# Swaps in a minibinder against the methyltransferase TlyA

The binder covered a broad, largely helical surface of TlyA, the 16S/23S rRNA (cytidine-2'-O)-methyltransferase from Alphaproteobacteria, where nonpolar patches lay among many lysines and arginines. Every structure here, and every gain, loss or tie, was computed rather than measured.

Target sequence: MKKLKKRLDEILVERNITQSRTKAQAMIMAGEVYVEDKKITKSGLNFFVNSKIIIKKFEKEWVSRGAIKLLKAINYFKIDLVDKICLDLGASTGGFTQVMLQNKAKKIYSIDVGKNQLNEKLLKEKKIVNIEKTNARYLNVELIKEEIDILVCDVSFISLKKVIKPNLCFLKDRAKIITLVKPQFEGKRKDLNKGVIKNSNVHHRICEDIKNWIKIECNSDLLGMVESPIKGPKGNKEFFIAAEYYK

Starting 94-residue binder: MTAEERIAELAERLAKGEKLSKDEALDLINGSIMALIDFMQKNGEFDDEELLRVLYIMSPMRGKVMAGEELSPEEKQQLADFGQNILELIEEHR

The two are predicted to dock like this:
Amino acid sequence: MKKLKKRLDEILVERNITQSRTKAQAMIMAGEVYVEDKKITKSGLNFFVNSKIIIKKFEKEWVSRGAIKLLKAINYFKIDLVDKICLDLGASTGGFTQVMLQNKAKKIYSIDVGKNQLNEKLLKEKKIVNIEKTNARYLNVELIKEEIDILVCDVSFISLKKVIKPNLCFLKDRAKIITLVKPQFEGKRKDLNKGVIKNSNVHHRICEDIKNWIKIECNSDLLGMVESPIKGPKGNKEFFIAAEYYK
Amino acid sequence: MTAEERIAELAERLAKGEKLSKDEALDLINGSIMALIDFMQKNGEFDDEELLRVLYIMSPMRGKVMAGEELSPEEKQQLADFGQNILELIEEHR
């Protein structure tokens, strides 16, 4: 009988390991597929359809889906995190903190109003200074031992302006500000429908207001804006603005 | 040159064993991550968890390249494959 060869991504679908070739390609790119005991990361390579295939799941995960948001922003704005001292306003479980850690930040101050929010995996990291039960609007200057190179902000239920402005005093000249605009927390009550702003003209107006505020009140040059790759709770669109701060 | 053409050129050179400069390696990894995220925003077949698993591999490589650290031979192969896989995905959904 003749041996048949097919693309690895096709074989995975035929064996019902994945539901589509696109999902198979994701699994292969994630390094989870072994053919004849070798890791294969090229989805279009041909193998015999009866080849030995083992799937090895990754046990390490991101602590939050929020990591996708900052990953897009740092790649879009080409942010250099190497040896930078970072301030994470609204750290929560630590999605942004983890991105900065993986990208070689020197130290990360992770600020959150809640208690026990930062994931235990991140608490073990020497580079992370976990500052919990702390309103970032009133961050004690004694807790921030160094000037900050990179400020990231992902806060909810409060305007980003109220959180960023008080923290400008910690920033170095030429520091980067990377903030997530959540229009549902910046707009007027009348623009909300069950906690959602669907009107794109309202989104634009809010983002323009924040851009102008950053330029004028934060003495910063804009690097740009990009839509977040995932929506917030209830489907709200979110937007990143990045800027360079001048003392 | 388009972002897709840049990824294709750099991924092919890396797959052939060529040494990429720091800026070239950054172009390949940043461009490929952006291309993957953009593809997933436009195509609903990947869910967030699948995207996150792929990015868990690629994000530390970005950090290494940015720091001037050498990627392992295995990491270089993964990066080249990543670039080529993304371009193939894009073309198949064009």
């Amino acid at each position: 009988m003749k041996k048949l060869k097919k693309r690895l991504d096709e074989i995975l679908v035929e064996r019902n390991i994945t539901q589509s070739r696109t999902k198979a390609q994701a699994m292969i790119m994630a390094g989870e597929v072994y053919v004849e005991d070798k890791k294969i990361t090229k989805s279009g390579l041909n193998f015999f359809v009866n080849s030995k295939i083992i799937i090895k799941k990754f046990e390490k995960e991101w602590v939050s889906r929020g990591a996708i948001k900052l990953l897009k922003a740092i790649n879009y704005f080409k942010i250099d995190l190497v040896d930078k001292i970072c301030l994470d306003l609204g750290a929560s479980t630590g999605g942004f903190t983890q991105v900065m850690l993986q990208n070689k930040a020197k130290k990360i101050y992770s600020i959150d109003v809640g208690k026990n929010q930062l994931n235990e995996k991140l608490l073990k990291e020497k580079k992370i200074v976990n500052i919990e039960k702390t309103n970032a609007r009133y961050l004690n200057v004694e807790l921030i031992k160094e000037e900050i190179d990179i400020l990231v902000c992902d806060v909810s239920f409060i305007s980003l302006k109220k959180v960023i402005k008080p923290n400008l005093c910690f920033l170095k000249d030429r520091a980067k500000i990377i903030t997530l605009v959540k229009p549902q927390f910046e707009g007027k009550r009348k623009d909300l429908n069950k906690g959602v702003i669907k009107n794109s003209n309202v989104h634009h107006r809010i983002c323009e207001d924040i851009k102008n505020w950053i330029k004028i009140e934060c003495n910063s040059d804009l690097l740009g804006m990009v839509e977040s790759p995932i929506k917030g709770p209830k489907g709200n669109k979110e937007f990143f603005i990045a800027a360079e701060y001048y003392k | 040159m388009t972002a897709e053409e840049r990824i294709a050129e750099l991924a092919e050179r890396l797959a052939k064993g060529e040494k990429l400069s720091k800026d070239e390696a950054l172009d390949l990894i940043n461009g490929s991550i952006m291309a993957l995220i953009d593809f997933m925003q436009k195509n609903g077949e990947f869910d967030d968890e699948e995207l996150l698993r792929v990015l868990y591999i690629m994000s530390p490589m970005r950090g290494k390249v940015m720091a001037g650290e050498e990627l392992s031979p295995e990491e270089k192969q993964q990066l080249a494959d990543f670039g080529q896989n993304i371009l193939e995905l894009i073309e198949e959904h064009r």

Binder helix 2 lay against target K72, N75 and Y76, helix 3 reached target A30, W62 and Q102, and helix 4 covered target M29 and T41. All swaps were in the binder, each mutant being built on the running best, initially the starting design.

## 1. Y56K, R62F, K64W

Computationally, this mutant bound far less favorably than the running best. Binder R62 had hydrogen-bonded to target N75 and N103 and the backbone of I74 and I79, which phenylalanine could not do. Binder K56 still touched target E61 and W62, and W64 settled against target K104. The lost bonds were a plausible cause, though no swap was isolated.

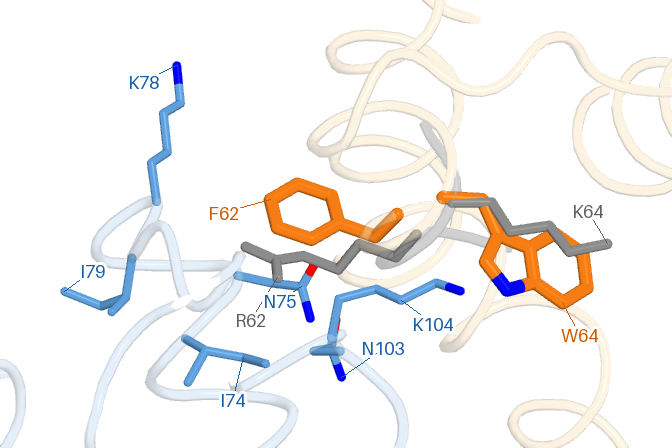
R62F and K64W near target I74, N75, I79, N103 and K104, with old side chains gray, new ones orange and target residues blue. Here and below, any dashes link polar atoms that lie close in one sampled model; the discussion ignores those that don't recur across predictions.

## 2. D48Q, L51F, Y56D

These swaps weakened predicted affinity. D48Q removed a salt bridge to target R65, and L51F moved that side chain from target I68 to T22 and A26. Binder D56 gained a hydrogen bond to target Q102 but placed a negative charge beside target E61, possibly adding to the cost.

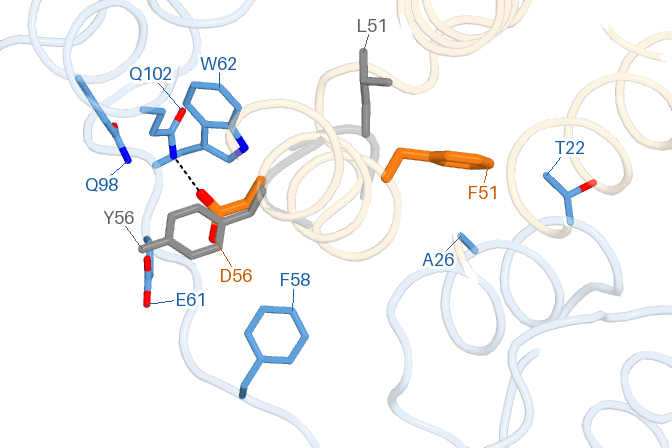
Y56D and L51F with target T22, A26, E61, W62 and Q102.

## 3. I33V, E69Q, Q84Y

Set against the running best, this mutant was indistinguishable in modelled binding. The shorter V33 still reached target N75. E69Q gave up a salt bridge to target K104, while Y84 rested on target K42, which glutamine had only grazed. The changes may have been minor or may have cancelled, and none was kept.

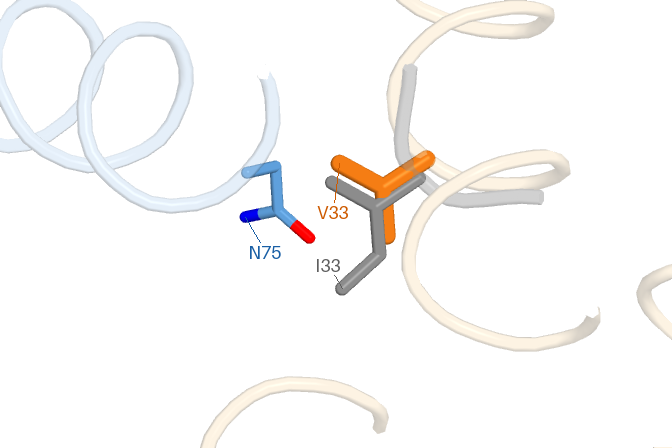
I33V beside target N75.

## 4. E45L, Y56F, N85E

The prediction placed this mutant below the running best. In the loop after helix 2, E45L lost hydrogen bonds to target S20, T22 and K23. Binder F56 kept a ring against target E61 and W62, and N85E traded a hydrogen bond to target T41 for bonds to Q25. Removing polar groups at binder position 45 or 56 may have been responsible.

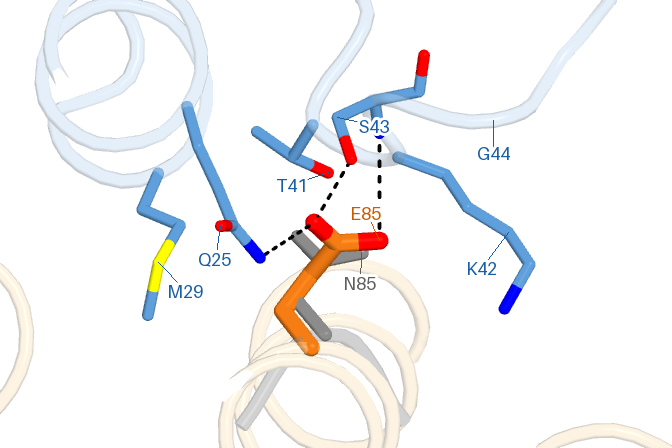
N85E among target Q25, M29, T41, K42 and S43.

## 5. L89P

Predicted affinity after L89P improved, making this the running best. Leucine in helix 4 had touched target T22, whereas proline made no lasting contact, so the site itself did not explain the gain. Proline tends to disturb helices and may have shifted the pose, since binder N30, I33 and I37 gained contacts with target N75, L71 and I68, respectively.

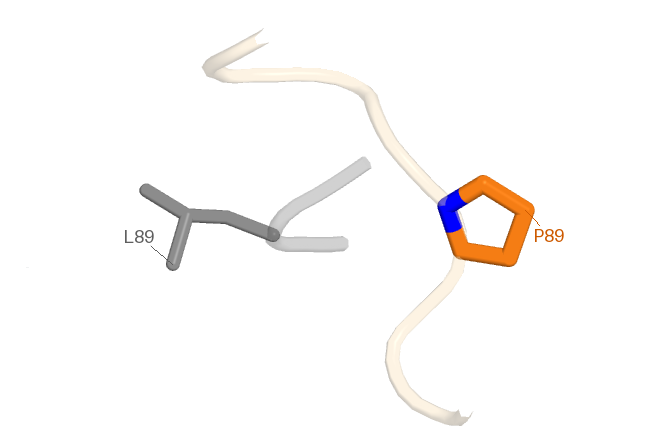
L89P, with the old binder overlaid on the new pose and no target residue near enough to draw.

## 6. D48N

D48N likely made the binder neither tighter nor looser in the model, and was set aside. Binder D48, now paired with target K23, lost that salt bridge as a neutral amide. New packing of binder E50, L51 and V54 against target K23, A26 and M29 may have compensated.

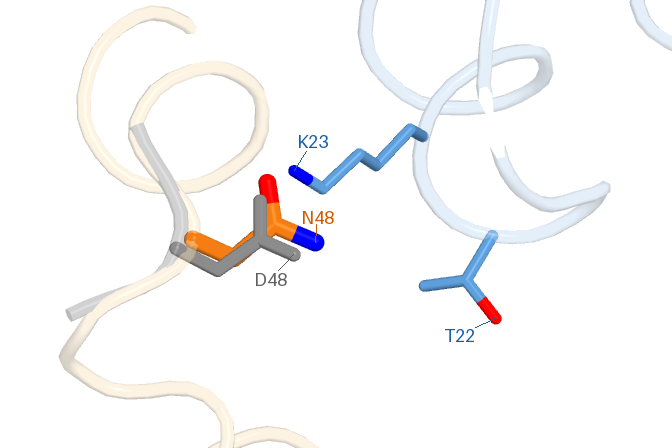
D48N near target T22 and K23.

## 7. H93T

Computationally, the binder carrying H93T bound less favorably than the running best. Histidine, near the end of helix 4, had only brushed target R21, and threonine found no steady partner. Binder Q77 came away from target K42, but other contacts formed, leaving the decline without a clear explanation.

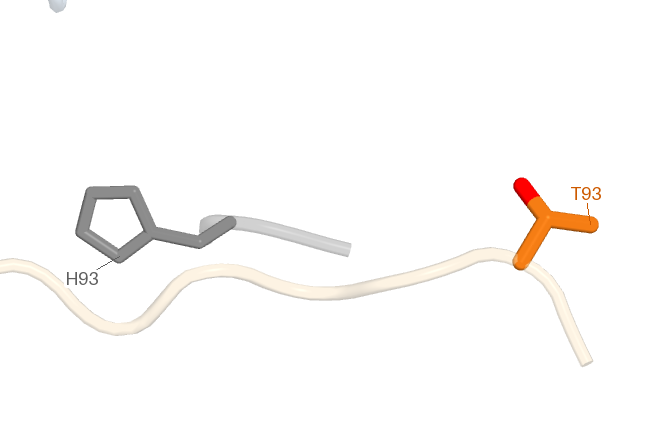
H93T, with the old binder overlaid on the new pose and no target residue within drawing range.

## 8. D48N, P60A, P89L

Together these swaps improved predicted affinity, and all were carried forward. The restored L89 lay against target T22, Q25 and M29, a wider nonpolar footprint than it had at the start. D48N again gave up the bridge to target K23, and P60A loosened contact with target Q102, while binder E49 gained a bridge to target K60. Alanine may have suited helix 3 better than proline, but its effect was not isolated.

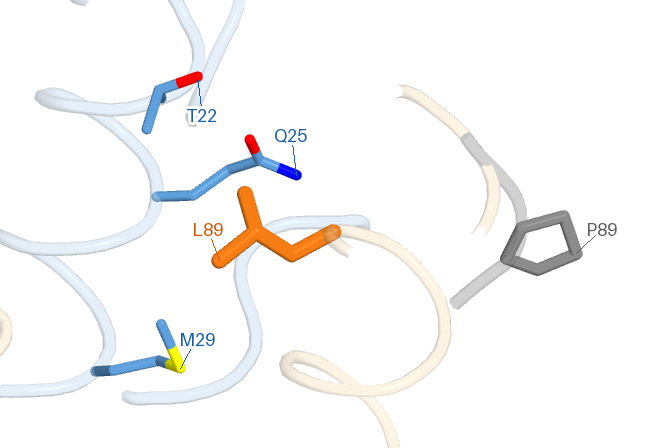
P89L with target T22, Q25 and M29, the old binder overlaid on the new pose.

## 9. I33L, E45D, Y56L

Against the new running best, this mutant's modelled binding was far inferior. Binder Y56 had covered target E61, W62 and Q102; leucine met target V63 and Q98 instead, and binder L52 lost its backbone hydrogen bond to target W62. I33L largely withdrew from target L71 and N75, while position 45 stayed peripheral. Disturbed packing on both helices probably contributed.

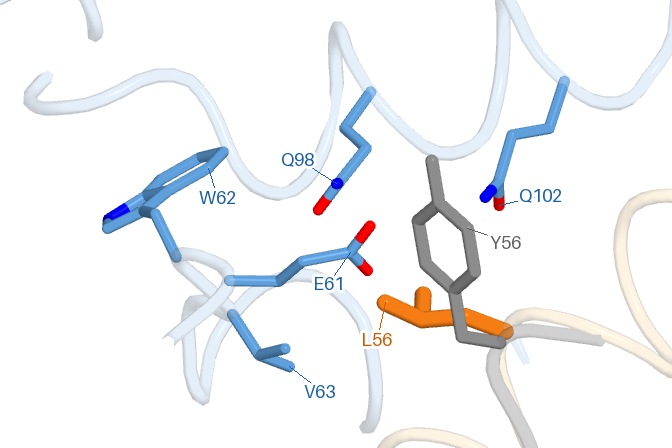
Y56L with target E61, W62, V63, Q98 and Q102.

## 10. N48D, E50S, F82M

The calculation put this mutant level with the running best, which was retained. E50S exchanged salt bridges to target K23 and K57 for hydrogen bonds to K23 and E32, and removed a like charge near target E32. Binder D48 regained its bridge to target K23, and M82 stayed on target M29. The electrostatic changes may have balanced.

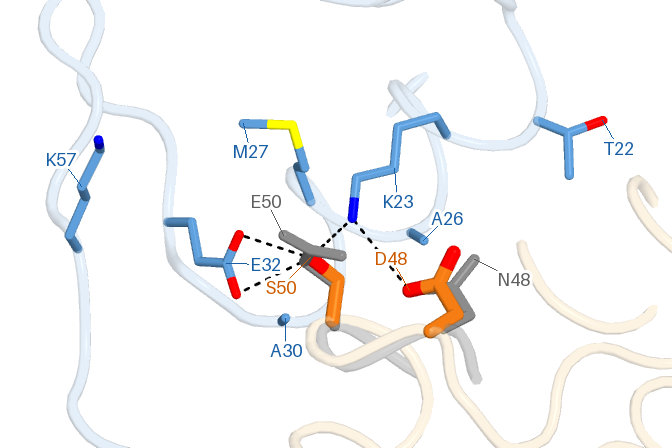
E50S and N48D near target K23, A26, M27, E32 and K57.

## 11. I37N, N48S, E74G

Expected affinity after these swaps was greatly reduced. Binder I37 had fitted against target I68, K72 and P229, a largely nonpolar seat that asparagine scarcely reached. E74G removed a salt bridge to target K39 and put flexible glycine in helix 4. Either seemed a likelier cause than N48S, where there was little contact to lose.

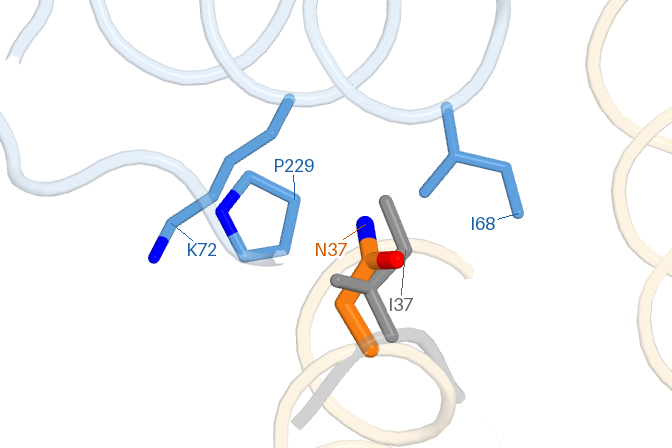
I37N facing target I68, K72 and P229.

## 12. N30Y

N30Y was predicted to bind neither tighter nor looser, and was not kept. Asparagine in helix 2 had touched target N75, and the larger tyrosine leaned on target K78 instead, apparently an even exchange.

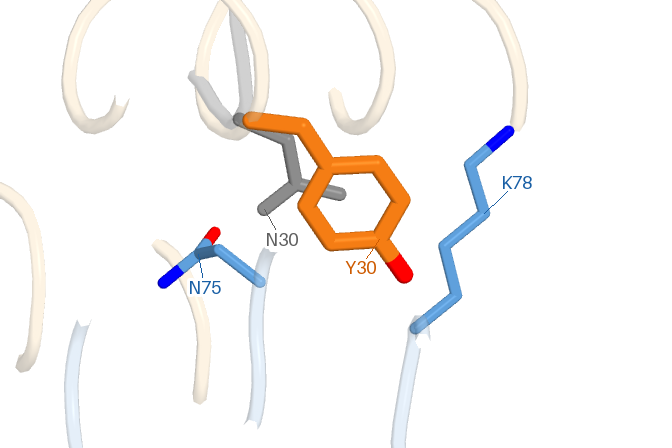
N30Y with target N75 and K78.

## 13. I33Q, E50I, E69W

Computationally, this mutant bound less well than the running best. E50I and E69W retained some packing but forfeited salt bridges to target K23, K57 and K104. Binder Q33 kept target L71 and lost N75. Nonpolar side chains were plausibly poor partners for those lysines, although the effects could not be separated.

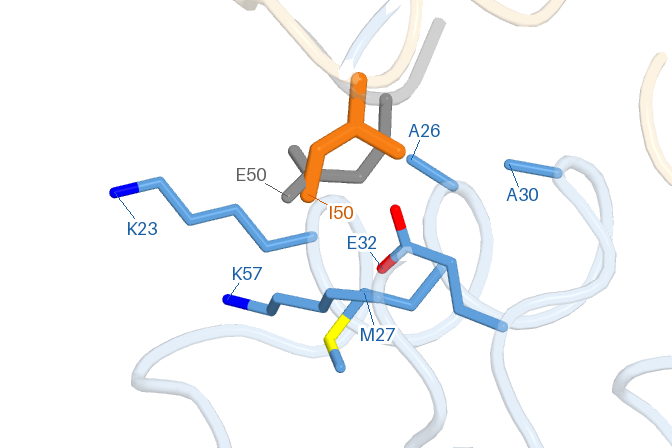
E50I among target K23, A26, M27, A30, E32 and K57.

## 14. F46L, D81N, F82Y

These swaps left predicted affinity about as it was, and were dropped. F46L loosened the loop's contact with target P229 and I230. Binder N81 preserved aspartate's hydrogen bond to target T41, suggesting that charge was dispensable there, and Y82 covered target M29 as phenylalanine had.

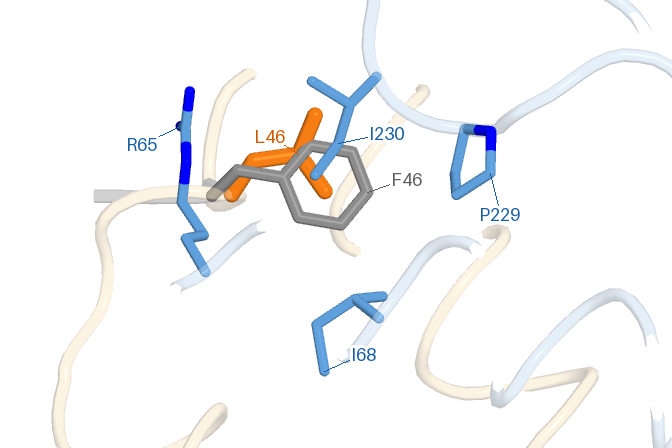
F46L near target R65, I68, P229 and I230.

## 15. Y56R

Set against the running best, Y56R was inferior in computed binding. Arginine stayed against target E61 and W62 and even formed a salt bridge with E61, but tyrosine's contacts with target Q102 vanished, and binder S59 left target W62. This single swap suggested that fit mattered more here than complementary charge.

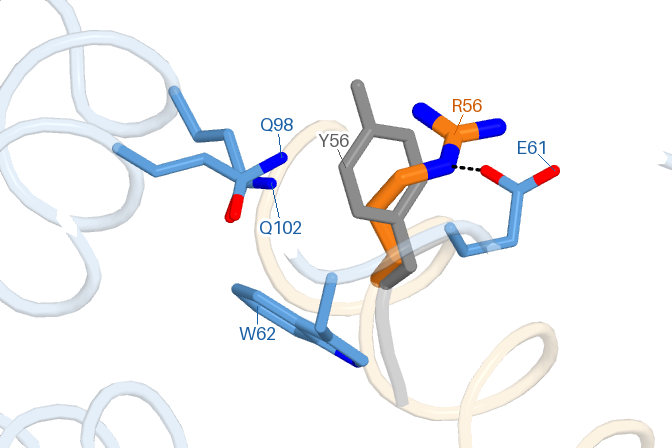
Y56R with target E61, W62, Q98 and Q102.

## 16. Q41R

The prediction placed Q41R level with the running best, so glutamine stayed. It had rested on target P229, which arginine only skimmed, while binder E49 gained a bridge to target R65. This helix 2 contact appeared to contribute little.

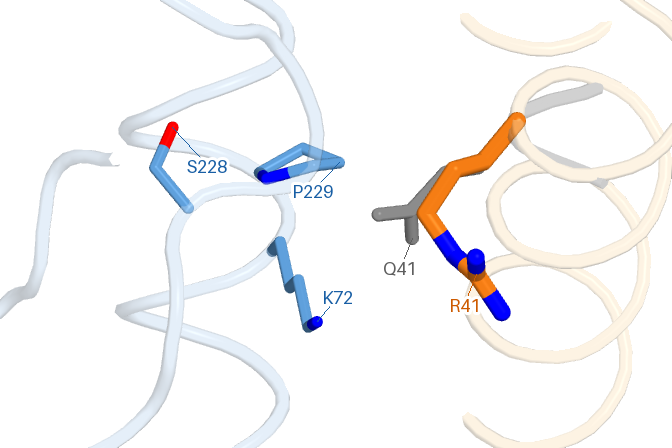
Q41R near target K72, S228 and P229.

## 17. N85E

Predicted affinity after N85E was essentially unchanged, and the swap was not kept. Glutamate maintained packing with target M29 and hydrogen bonds to S43, while losing the bond to target T41. This hinted that the other swaps accounted for mutant 4, although the background differed.

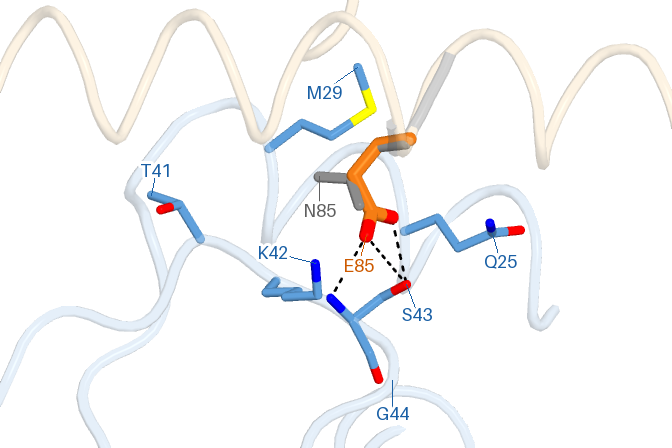
N85E beside target M29, T41, K42 and S43.

## The best design and what the predictions favored

Mutant 8 was the best overall, with a confidently modelled interface and far better predicted binding than the start. Because position 89 returned to leucine, it differed from the start only by D48N and P60A.

Final sequence: MTAEERIAELAERLAKGEKLSKDEALDLINGSIMALIDFMQKNGEFDNEELLRVLYIMSAMRGKVMAGEELSPEEKQQLADFGQNILELIEEHR

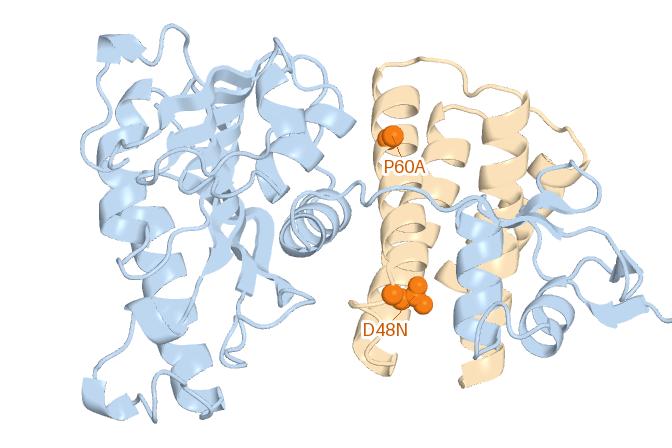
The final complex, with the target pale blue, the binder pale orange and the D48N and P60A side chains as orange spheres.

The predictions favored tyrosine at binder position 56, against target E61, W62 and Q102. Every mutant replacing it fell behind, though only arginine was tried alone. Combined swaps also pointed to nonpolar I37 against target I68 and P229, hydrogen-bonding R62 at the backbone of target I74 and I79, and acidic or polar partners for target lysines at binder positions 50 and 74. Binder N48, A60 and L89 were favored as a set, and H93 over threonine.

Binder positions 30, 41, 81, 82 and 85 tolerated the swaps tried, with packing on target M29 preserved at the last two. The changes to avoid, by these predictions, were replacing Y56, making position 37 polar, stripping the hydrogen-bond donors from position 62, and trading several salt bridges for nonpolar bulk.